The target was a bacterial archease domain-containing protein, with this sequence: MGFKDPDFSYIDHTADLGIVVRGGSLKELFEAAAGALTRLMIHGAPPGQERRSHLTLHGDDPADLMVRFLGEILYLFEGEHRILKGVSVDSVSSSNLSATLETVPFDEGRIEIVNEIKAVTYHGSEVAEKQGHWEARIIFDL

The starting design was a 65-residue minibinder: MEFVEAEEIRSLEDFLERFPSYRKRAEPLGGVTDLDELFAGVTWTIDDGEESPYARVRRHLRELR

The predicted pose of the binder on its target:
């Protein structure tokens, strides 16, 4: 389990850190968002003892679900000191997500912190289907 | 880098200060006083039998009461 190269780009002219993430399906969109967040937080992917975890989420709509999902990944890093190494979304709908995550311990000697992301915000956040694909606009507080 | 240990969290408000993403969740609830309401709809299961992220924080905060 690992990450496919996430399809995302930066939002110009924002004072915070903002990205647009793209995927061919909701599953691919959430997987790409997790990969993008990880790439924004750290560089490096050292070997370490992998831990497999399962996450089930309920949210009000796809944007709420996305914010909650990424917030959980942020909490794993800041609260549990683990780096996301891979994710597989097992199921996802407009209001529910089930995912399998693989993490490794943070190793300060092997992993460089790029951005100290404080929060995933609801302001400006959007998840929408566009012309046969999905896009998410995600704004992070630094 | 500021890492947060569950045992360092002193209150629900302290948790919200350290993890601001959760503060927006609390606003519609009118000042949440129950951790189960704040963490509703989130379930973690860890394959190696380790305590889940939320279980540790929830237990710690309840023990402070």

The site combined an exposed target strand, from Arg51 to His58, with a neighbouring helix bearing Arg68, Glu72 and Tyr75. Binder residues 41 to 47 paired with that strand through backbone hydrogen bonds, and the binder's Trp44 reached between strand and helix. The binder's N-terminus lay over the end of the target helix, while its second helix met the target near Val120 and Tyr122. All structures and binding outcomes described here were computed predictions, not measurements. Each round made replacements in the working design, meaning the best binder so far.

Round 1 combined F3I, S21A and D47F. The binder's Phe3 had rested against target Phe77, Glu78, His81 and Phe106, its Ser21 had hydrogen-bonded to the backbone of target Val120, and its Asp47 had engaged target Arg52 and His54. The replacements weakened predicted binding and were dropped. The binder could no longer be placed reliably on the target, so there were no contacts to show which was responsible.

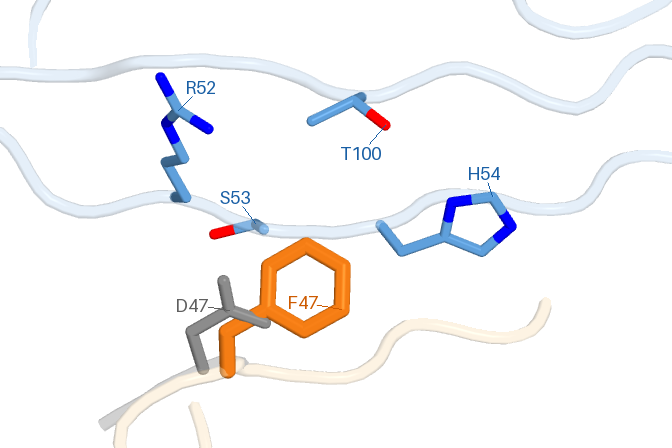
D47F is shown near target Arg52 and His54, with the old side chain in gray, the new one in orange and target residues in blue. These views use one predicted model apiece and draw its polar contacts as dashes; the text goes by what most predictions agree on, which may be fewer bonds.

Round 2 tried V42L, D48N and P53M. On the target, the old residues had respectively touched Leu57, formed a salt bridge with Arg51, and leaned on Tyr75 and Glu80. In the prediction, this mutant looked like a wash, and it was set aside. Binder Leu42 also reached target Glu72 and binder Met53 added a backbone hydrogen bond to target Glu80, but the neutral asparagine lost the salt bridge. Gains and losses may have cancelled.

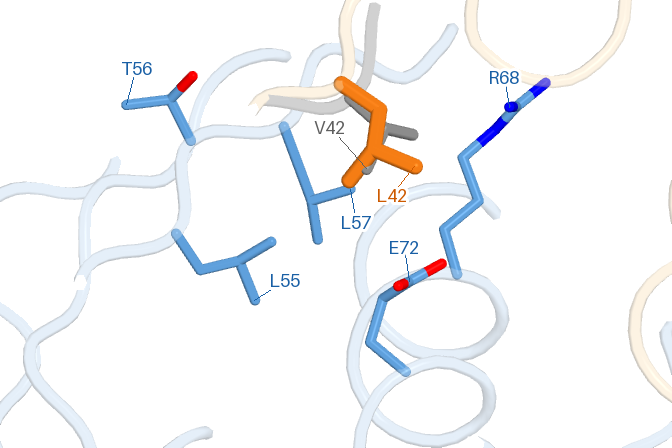
V42L is shown beside target Leu57, Arg68 and Glu72.

Round 3 tested R25Q alone, replacing an arginine that lay against target Arg68, positive charge beside positive charge. The predicted outcome was essentially no change in affinity, so the arginine stayed. The glutamine hydrogen-bonded to target Arg68, but the backbone of binder Ala40 lost its bond to that residue, perhaps offsetting any relief from repulsion.

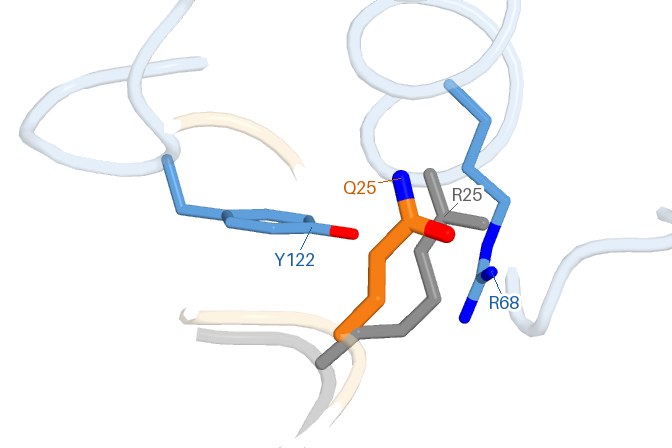
R25Q is shown with target Arg68 and Tyr122.

Round 4 brought E5D, D47H and E50A. Binder Glu5 had only grazed target His81, binder Asp47 had bonded to target Arg52 and His54, and binder Glu50 had lain against target Arg51. This variant roughly matched the working design in modelled binding and was not kept. The histidine preserved the backbone pairing with target Arg52 but lost the His54 bond, and the alanine hardly reached target Arg51. The original side chains apparently contributed little here.

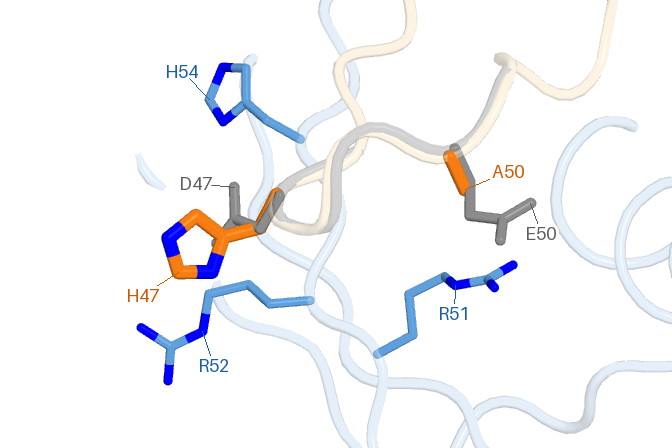
D47H and E50A are shown along target Arg51, Arg52 and His54.

Round 5 paired R25F, next to target Arg68, with Y54F, which removed a hydroxyl bonded to target Glu72. The pair appeared detrimental to predicted binding and was discarded. Binder Phe25 still touched target Arg68, while binder Phe54 lay against target Tyr75 instead of Glu72. Depriving a carboxylate of a hydrogen-bond donor was a plausible cost, though neither replacement was tested alone.

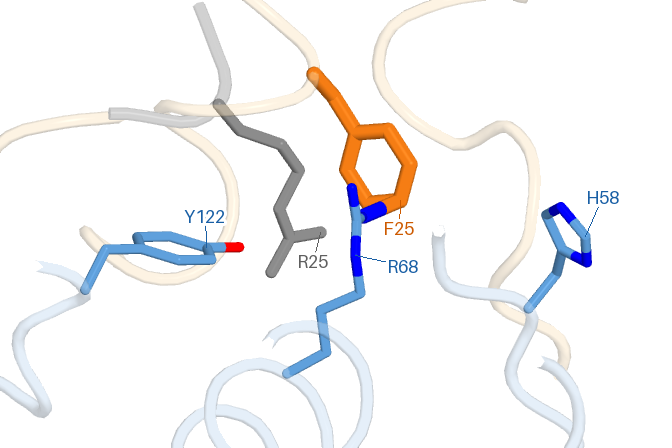
R25F is shown among target His58, Arg68 and Tyr122.

Round 6 made the single replacement V42T in the binder's strand, where valine had touched target Leu57. It improved predicted binding and entered the working design. Threonine kept that contact, while binder Pro53 gained contact with target Leu76 and binder Tyr54 a backbone hydrogen bond to target Glu80. Threonine shares valine's strand-favoring branched shape, and its hydroxyl may have suited the charged surroundings, although it made no new bond at this stage.

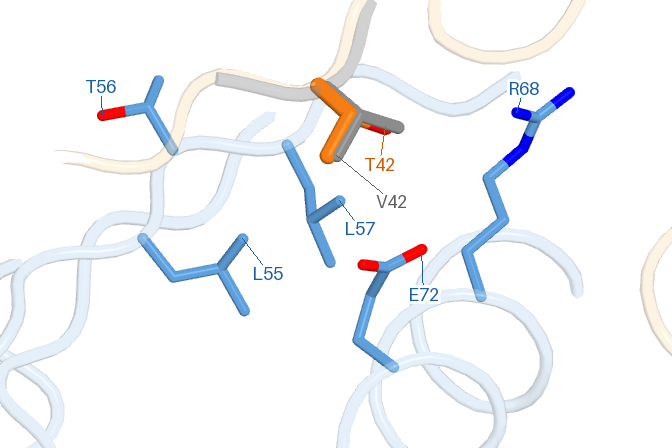
V42T is shown near target Leu57, Arg68 and Glu72.

Round 7 introduced F3Y, Y22F and G41T. Binder Phe3 had occupied the target's aromatic patch around Phe77, binder Tyr22 had bonded to target Glu72 and touched Tyr75, and binder Gly41 had paired with the backbone of target His58. As modelled, the mutant looked like a step backward and was dropped. Binder Tyr3 traded target Phe77 and Glu78 for Glu108, and binder Phe22 lost the Glu72 bond, although binder Thr41 gained one to target Arg68. A poorer fit in the aromatic patch was one possible cause.

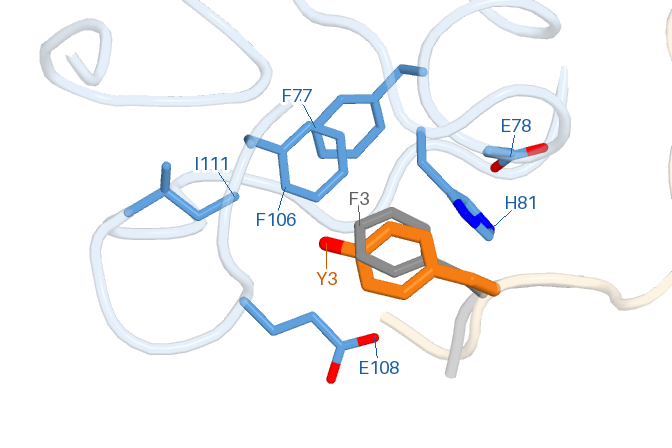
F3Y is shown with target Phe77, His81, Phe106 and Glu108.

Round 8 combined V4I, P28K and I46V. The backbone of binder Val4 had bonded to target Glu78 and His81, binder Pro28 had lacked a lasting contact, and binder Ile46 had touched target Arg51 and Ser53. The predicted outcome was a gain of affinity, and all three were carried forward. The new lysine formed a salt bridge with target Asp60 and lay against Asp64 and Tyr122. The isoleucine kept the backbone bonds, and the valine still touched target Arg51. A positive charge beside the target's aspartates was the likeliest benefit, though it was not isolated.

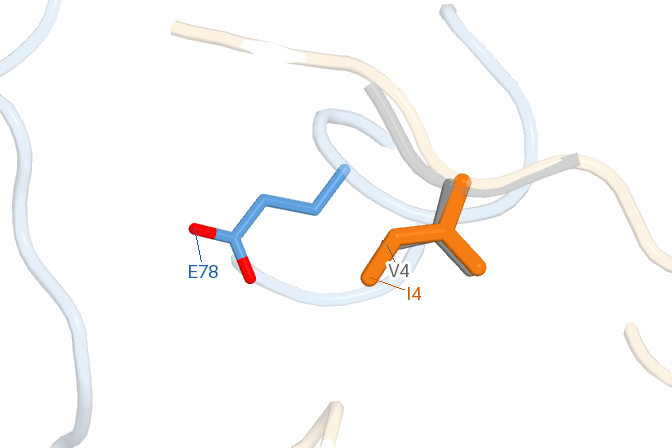
V4I is shown beside target Glu78.

Round 9 tried T42Y and V46L, at strand positions that had touched target Leu57 and Arg51, respectively. This binder fell far short of the working design in predicted binding and was rejected. The tyrosine added contacts with target Arg68 and Glu72, and the leucine with target Ser53, but the binder's N-terminus lost backbone bonds to target Glu116 and His81. Exchanging two beta-branched residues for larger ones may have shifted the binder, at a cost the extra local contacts could not repay.

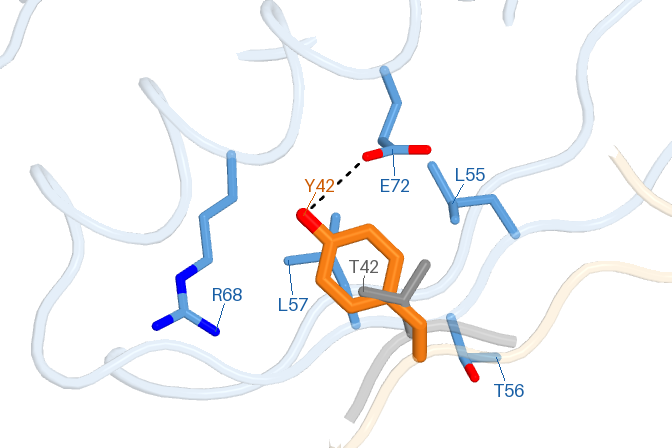
T42Y is shown against target Leu57, Arg68 and Glu72.

Round 10 made F3M and E5P. Binder Phe3 had nestled among target Phe77, His81 and Phe106, while binder Glu5 had just brushed His81. The replacements appeared harmful to computed binding and were left out. Methionine reached the same target residues plus Glu78, and proline made no stable contact. The contacts alone did not explain the loss, but a flexible chain may have substituted poorly for a flat ring, or proline may have constrained the loop.

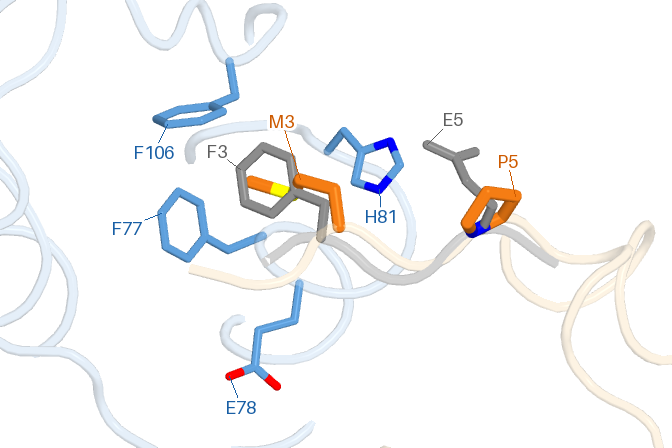
F3M and E5P are shown near target Phe77, Glu78, His81 and Phe106.

Round 11 tested K28R, where lysine had paired with target Asp60 and touched Asp64 and Tyr122. The replacement had no appreciable effect on predicted binding, so lysine remained. Arginine kept those contacts and added a salt bridge to target Asp64, suggesting that either long, positive side chain was sufficient.

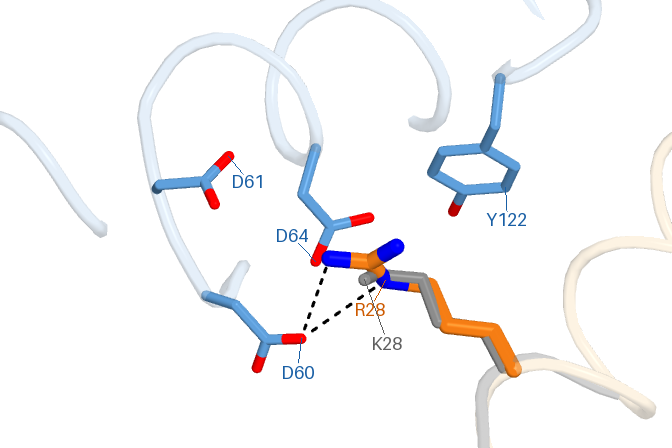
K28R is shown with target Asp60, Asp64 and Tyr122.

Round 12 brought F3A, S21E and L29R. Binder Phe3 had filled the aromatic patch, binder Ser21 had touched target Ala119 and bonded to Val120, and binder Leu29 had skimmed target Arg68. The mutant looked like a setback for expected binding and was not adopted. The glutamate kept serine's contacts and added target Gly71, but the alanine lost the patch and the arginine put like charge beside target Arg68. Binder Met1 also let go of target Phe77, so a loosened N-terminus probably contributed.

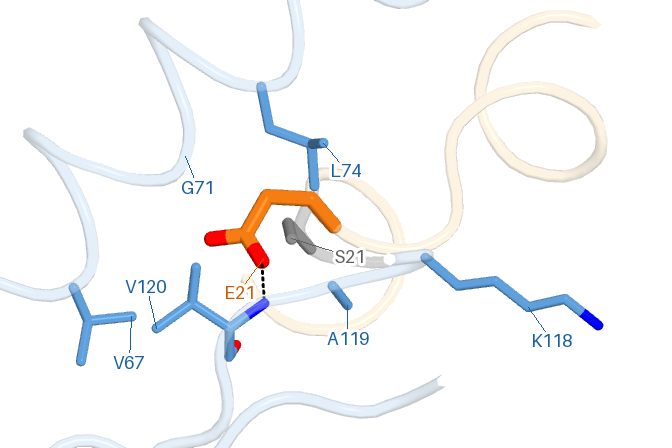
S21E is shown near target Gly71, Ala119 and Val120.

Round 13 combined S21T, F39L and E63R. Binder Ser21 had met target Ala119 and Val120, binder Phe39 had scarcely reached target Glu72, and binder Glu63 had made no consistent contact. The predicted outcome was higher affinity, and the three joined the working design. Threonine preserved serine's contacts, while the other two did not engage the target. Binder Trp44 gained contact with target His54, and binder Tyr54 with target Glu72, hinting at an indirect adjustment whose source remained unclear.

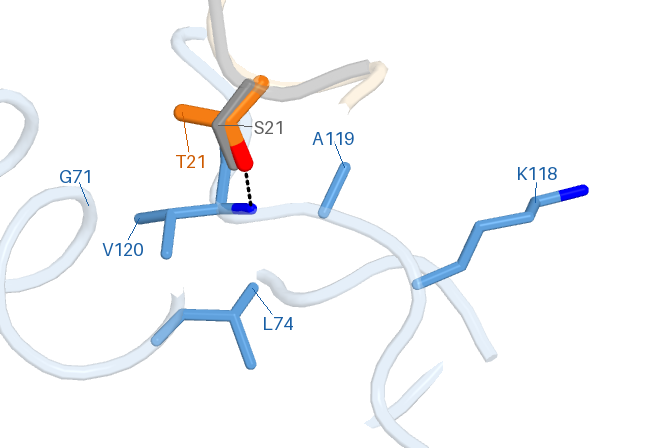
S21T is shown beside target Leu74, Ala119 and Val120.

Round 14 introduced E2R, F19E and Y22I. Binder Glu2 had lacked a regular partner, binder Phe19 had covered target Tyr75, Glu78 and Gly79, and binder Tyr22 had engaged target Glu72 and Tyr75. This variant was about level with the working design in modelled binding and was passed over. The arginine grazed target Glu78, the glutamate brought like charge near it, and the isoleucine lost the tyrosine's contacts. Those contacts may have been dispensable, or offset by new packing of binder Phe3 and Ile4 on target Glu78.

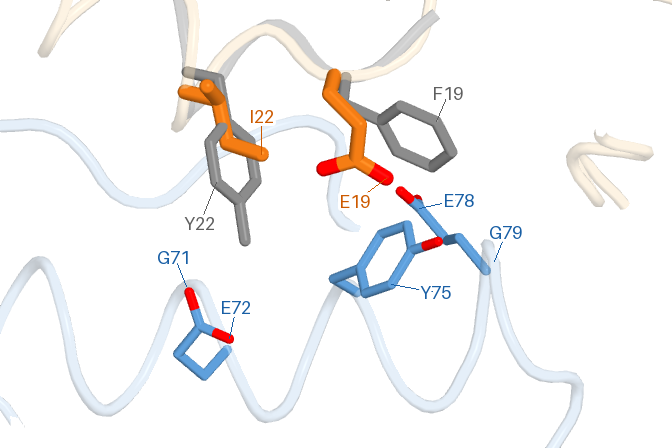
F19E and Y22I are shown along target Glu72, Tyr75 and Glu78.

Round 15 tried T43P, D47Q and E50A. Binder Thr43 and Asp47 had paired with the backbones of target Thr56 and Arg52, and binder Glu50 by now had a salt bridge with target Arg51. The set appeared severely detrimental to predicted binding and was discarded. Both pairings persisted, but the salt bridge vanished, as did the backbone bond between binder Gly41 and target His58. Proline, which lacks an amide hydrogen and fits strands poorly, was the main suspect, since E50A and another replacement at position 47 had been tolerated in round 4.

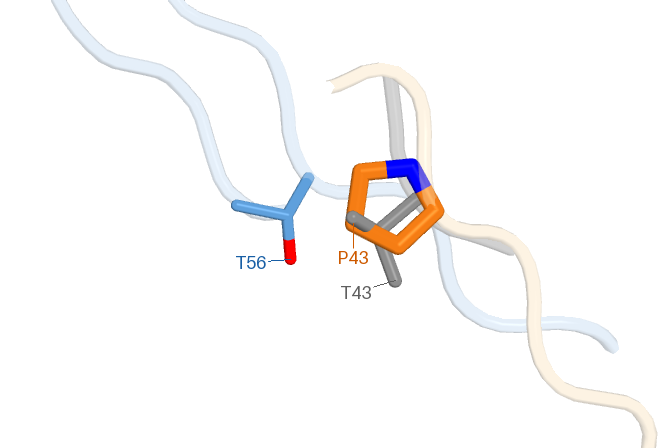
T43P is shown opposite target Thr56.

Round 16 paired W44R with V46D. Binder Trp44 had contacted target Ser53, His54, Leu55, Leu76 and Leu101 and hydrogen-bonded to Glu72, while binder Val46 had touched target Arg51. The replacements greatly weakened predicted binding and were dropped. The arginine found a salt bridge with target Glu80 but abandoned Glu72, Leu76 and Leu101, and the aspartate bonded to target Ser53. These polar links probably could not make up for removing a large ring from a leucine-lined pocket.

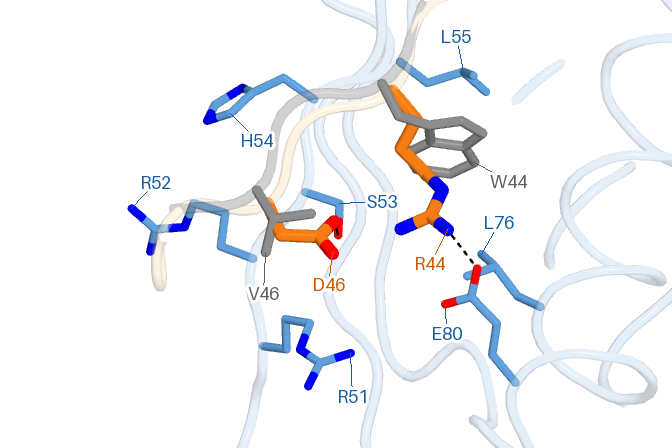
W44R and V46D are shown with target Arg51, Ser53, Leu55, Leu76 and Glu80.

Round 17 made Y22A and H60Q. Binder Tyr22 had bonded to target Glu72 and leaned on Tyr75, whereas binder His60 had no persistent contact. Honestly, this mutant looked like a large improvement in predicted binding, and it became the working design. Neither new residue held a target contact, but binder Phe3 and Ile4 gained packing on target Glu78, and Ile4 also on target Tyr75. Removing the bulky ring may have let the binder settle more closely, as round 14 had hinted, although a contribution from H60Q could not be excluded.

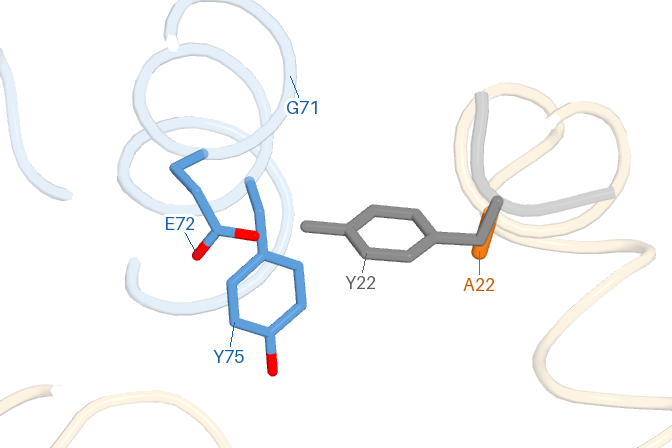
Y22A is shown near target Gly71, Glu72 and Tyr75.

Round 18 combined A40W, T42H and R56K. The binder's Ala40 backbone and Thr42 had both bonded to target Arg68, with Thr42 also touching target Leu57, and binder Arg56 had only brushed target Glu80. The predicted outcome was little change in affinity, so the working design stood. The tryptophan reached target His58 and the histidine bonded to target Arg68 and Glu72, but binder Val46 and Asp47 lost hold of target Arg51 and Arg52. Gains at one end of the strand seemed to be paid for at the other.

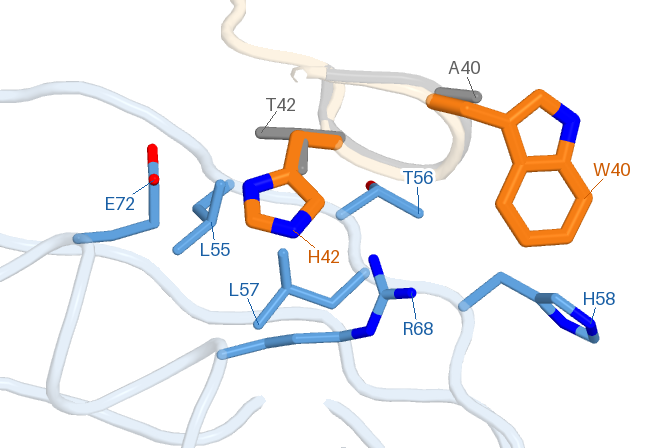
T42H and A40W are shown with target Leu57, His58, Arg68 and Glu72.

The best design overall was the one from round 17, which was predicted to bind far better than the start. It carried V4I, S21T, Y22A, P28K, F39L, V42T, I46V, H60Q and E63R, giving this sequence: MEFIEAEEIRSLEDFLERFPTARKRAEKLGGVTDLDELLAGTTWTVDDGEESPYARVRRQLRRLR

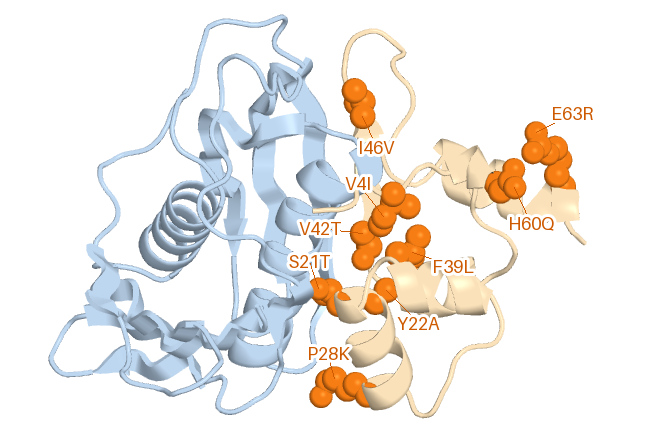
The whole final complex is shown with the target in pale blue, the binder in pale orange and the side chains that differ from the start as orange spheres.

Taken together, the predictions favored a binder whose residues 41 to 47 paired without interruption along the target's strand. Within that stretch, they favored tryptophan at 44 to fill the target's leucine pocket and bond to its Glu72, flanked by small, branched residues, threonine at 42 and valine at 46. They also favored phenylalanine at binder position 3, against target Phe77, His81 and Phe106. Every variant that replaced it fared worse, though each carried other changes too.

Around these anchors, and mostly on the evidence of grouped replacements, the predictions favored a small hydroxyl-bearing residue at binder position 21 for the backbone of target Val120, alanine at 22, lysine or arginine at 28 near target Asp60 and Asp64, and tyrosine at 54 for target Glu72. They went most strongly against designs that put proline in the strand, charges at 44 and 46, or tyrosine at 42 together with leucine at 46. Extra contacts brought no predicted benefit when the strand pairing or the N-terminal grip was loosened in exchange.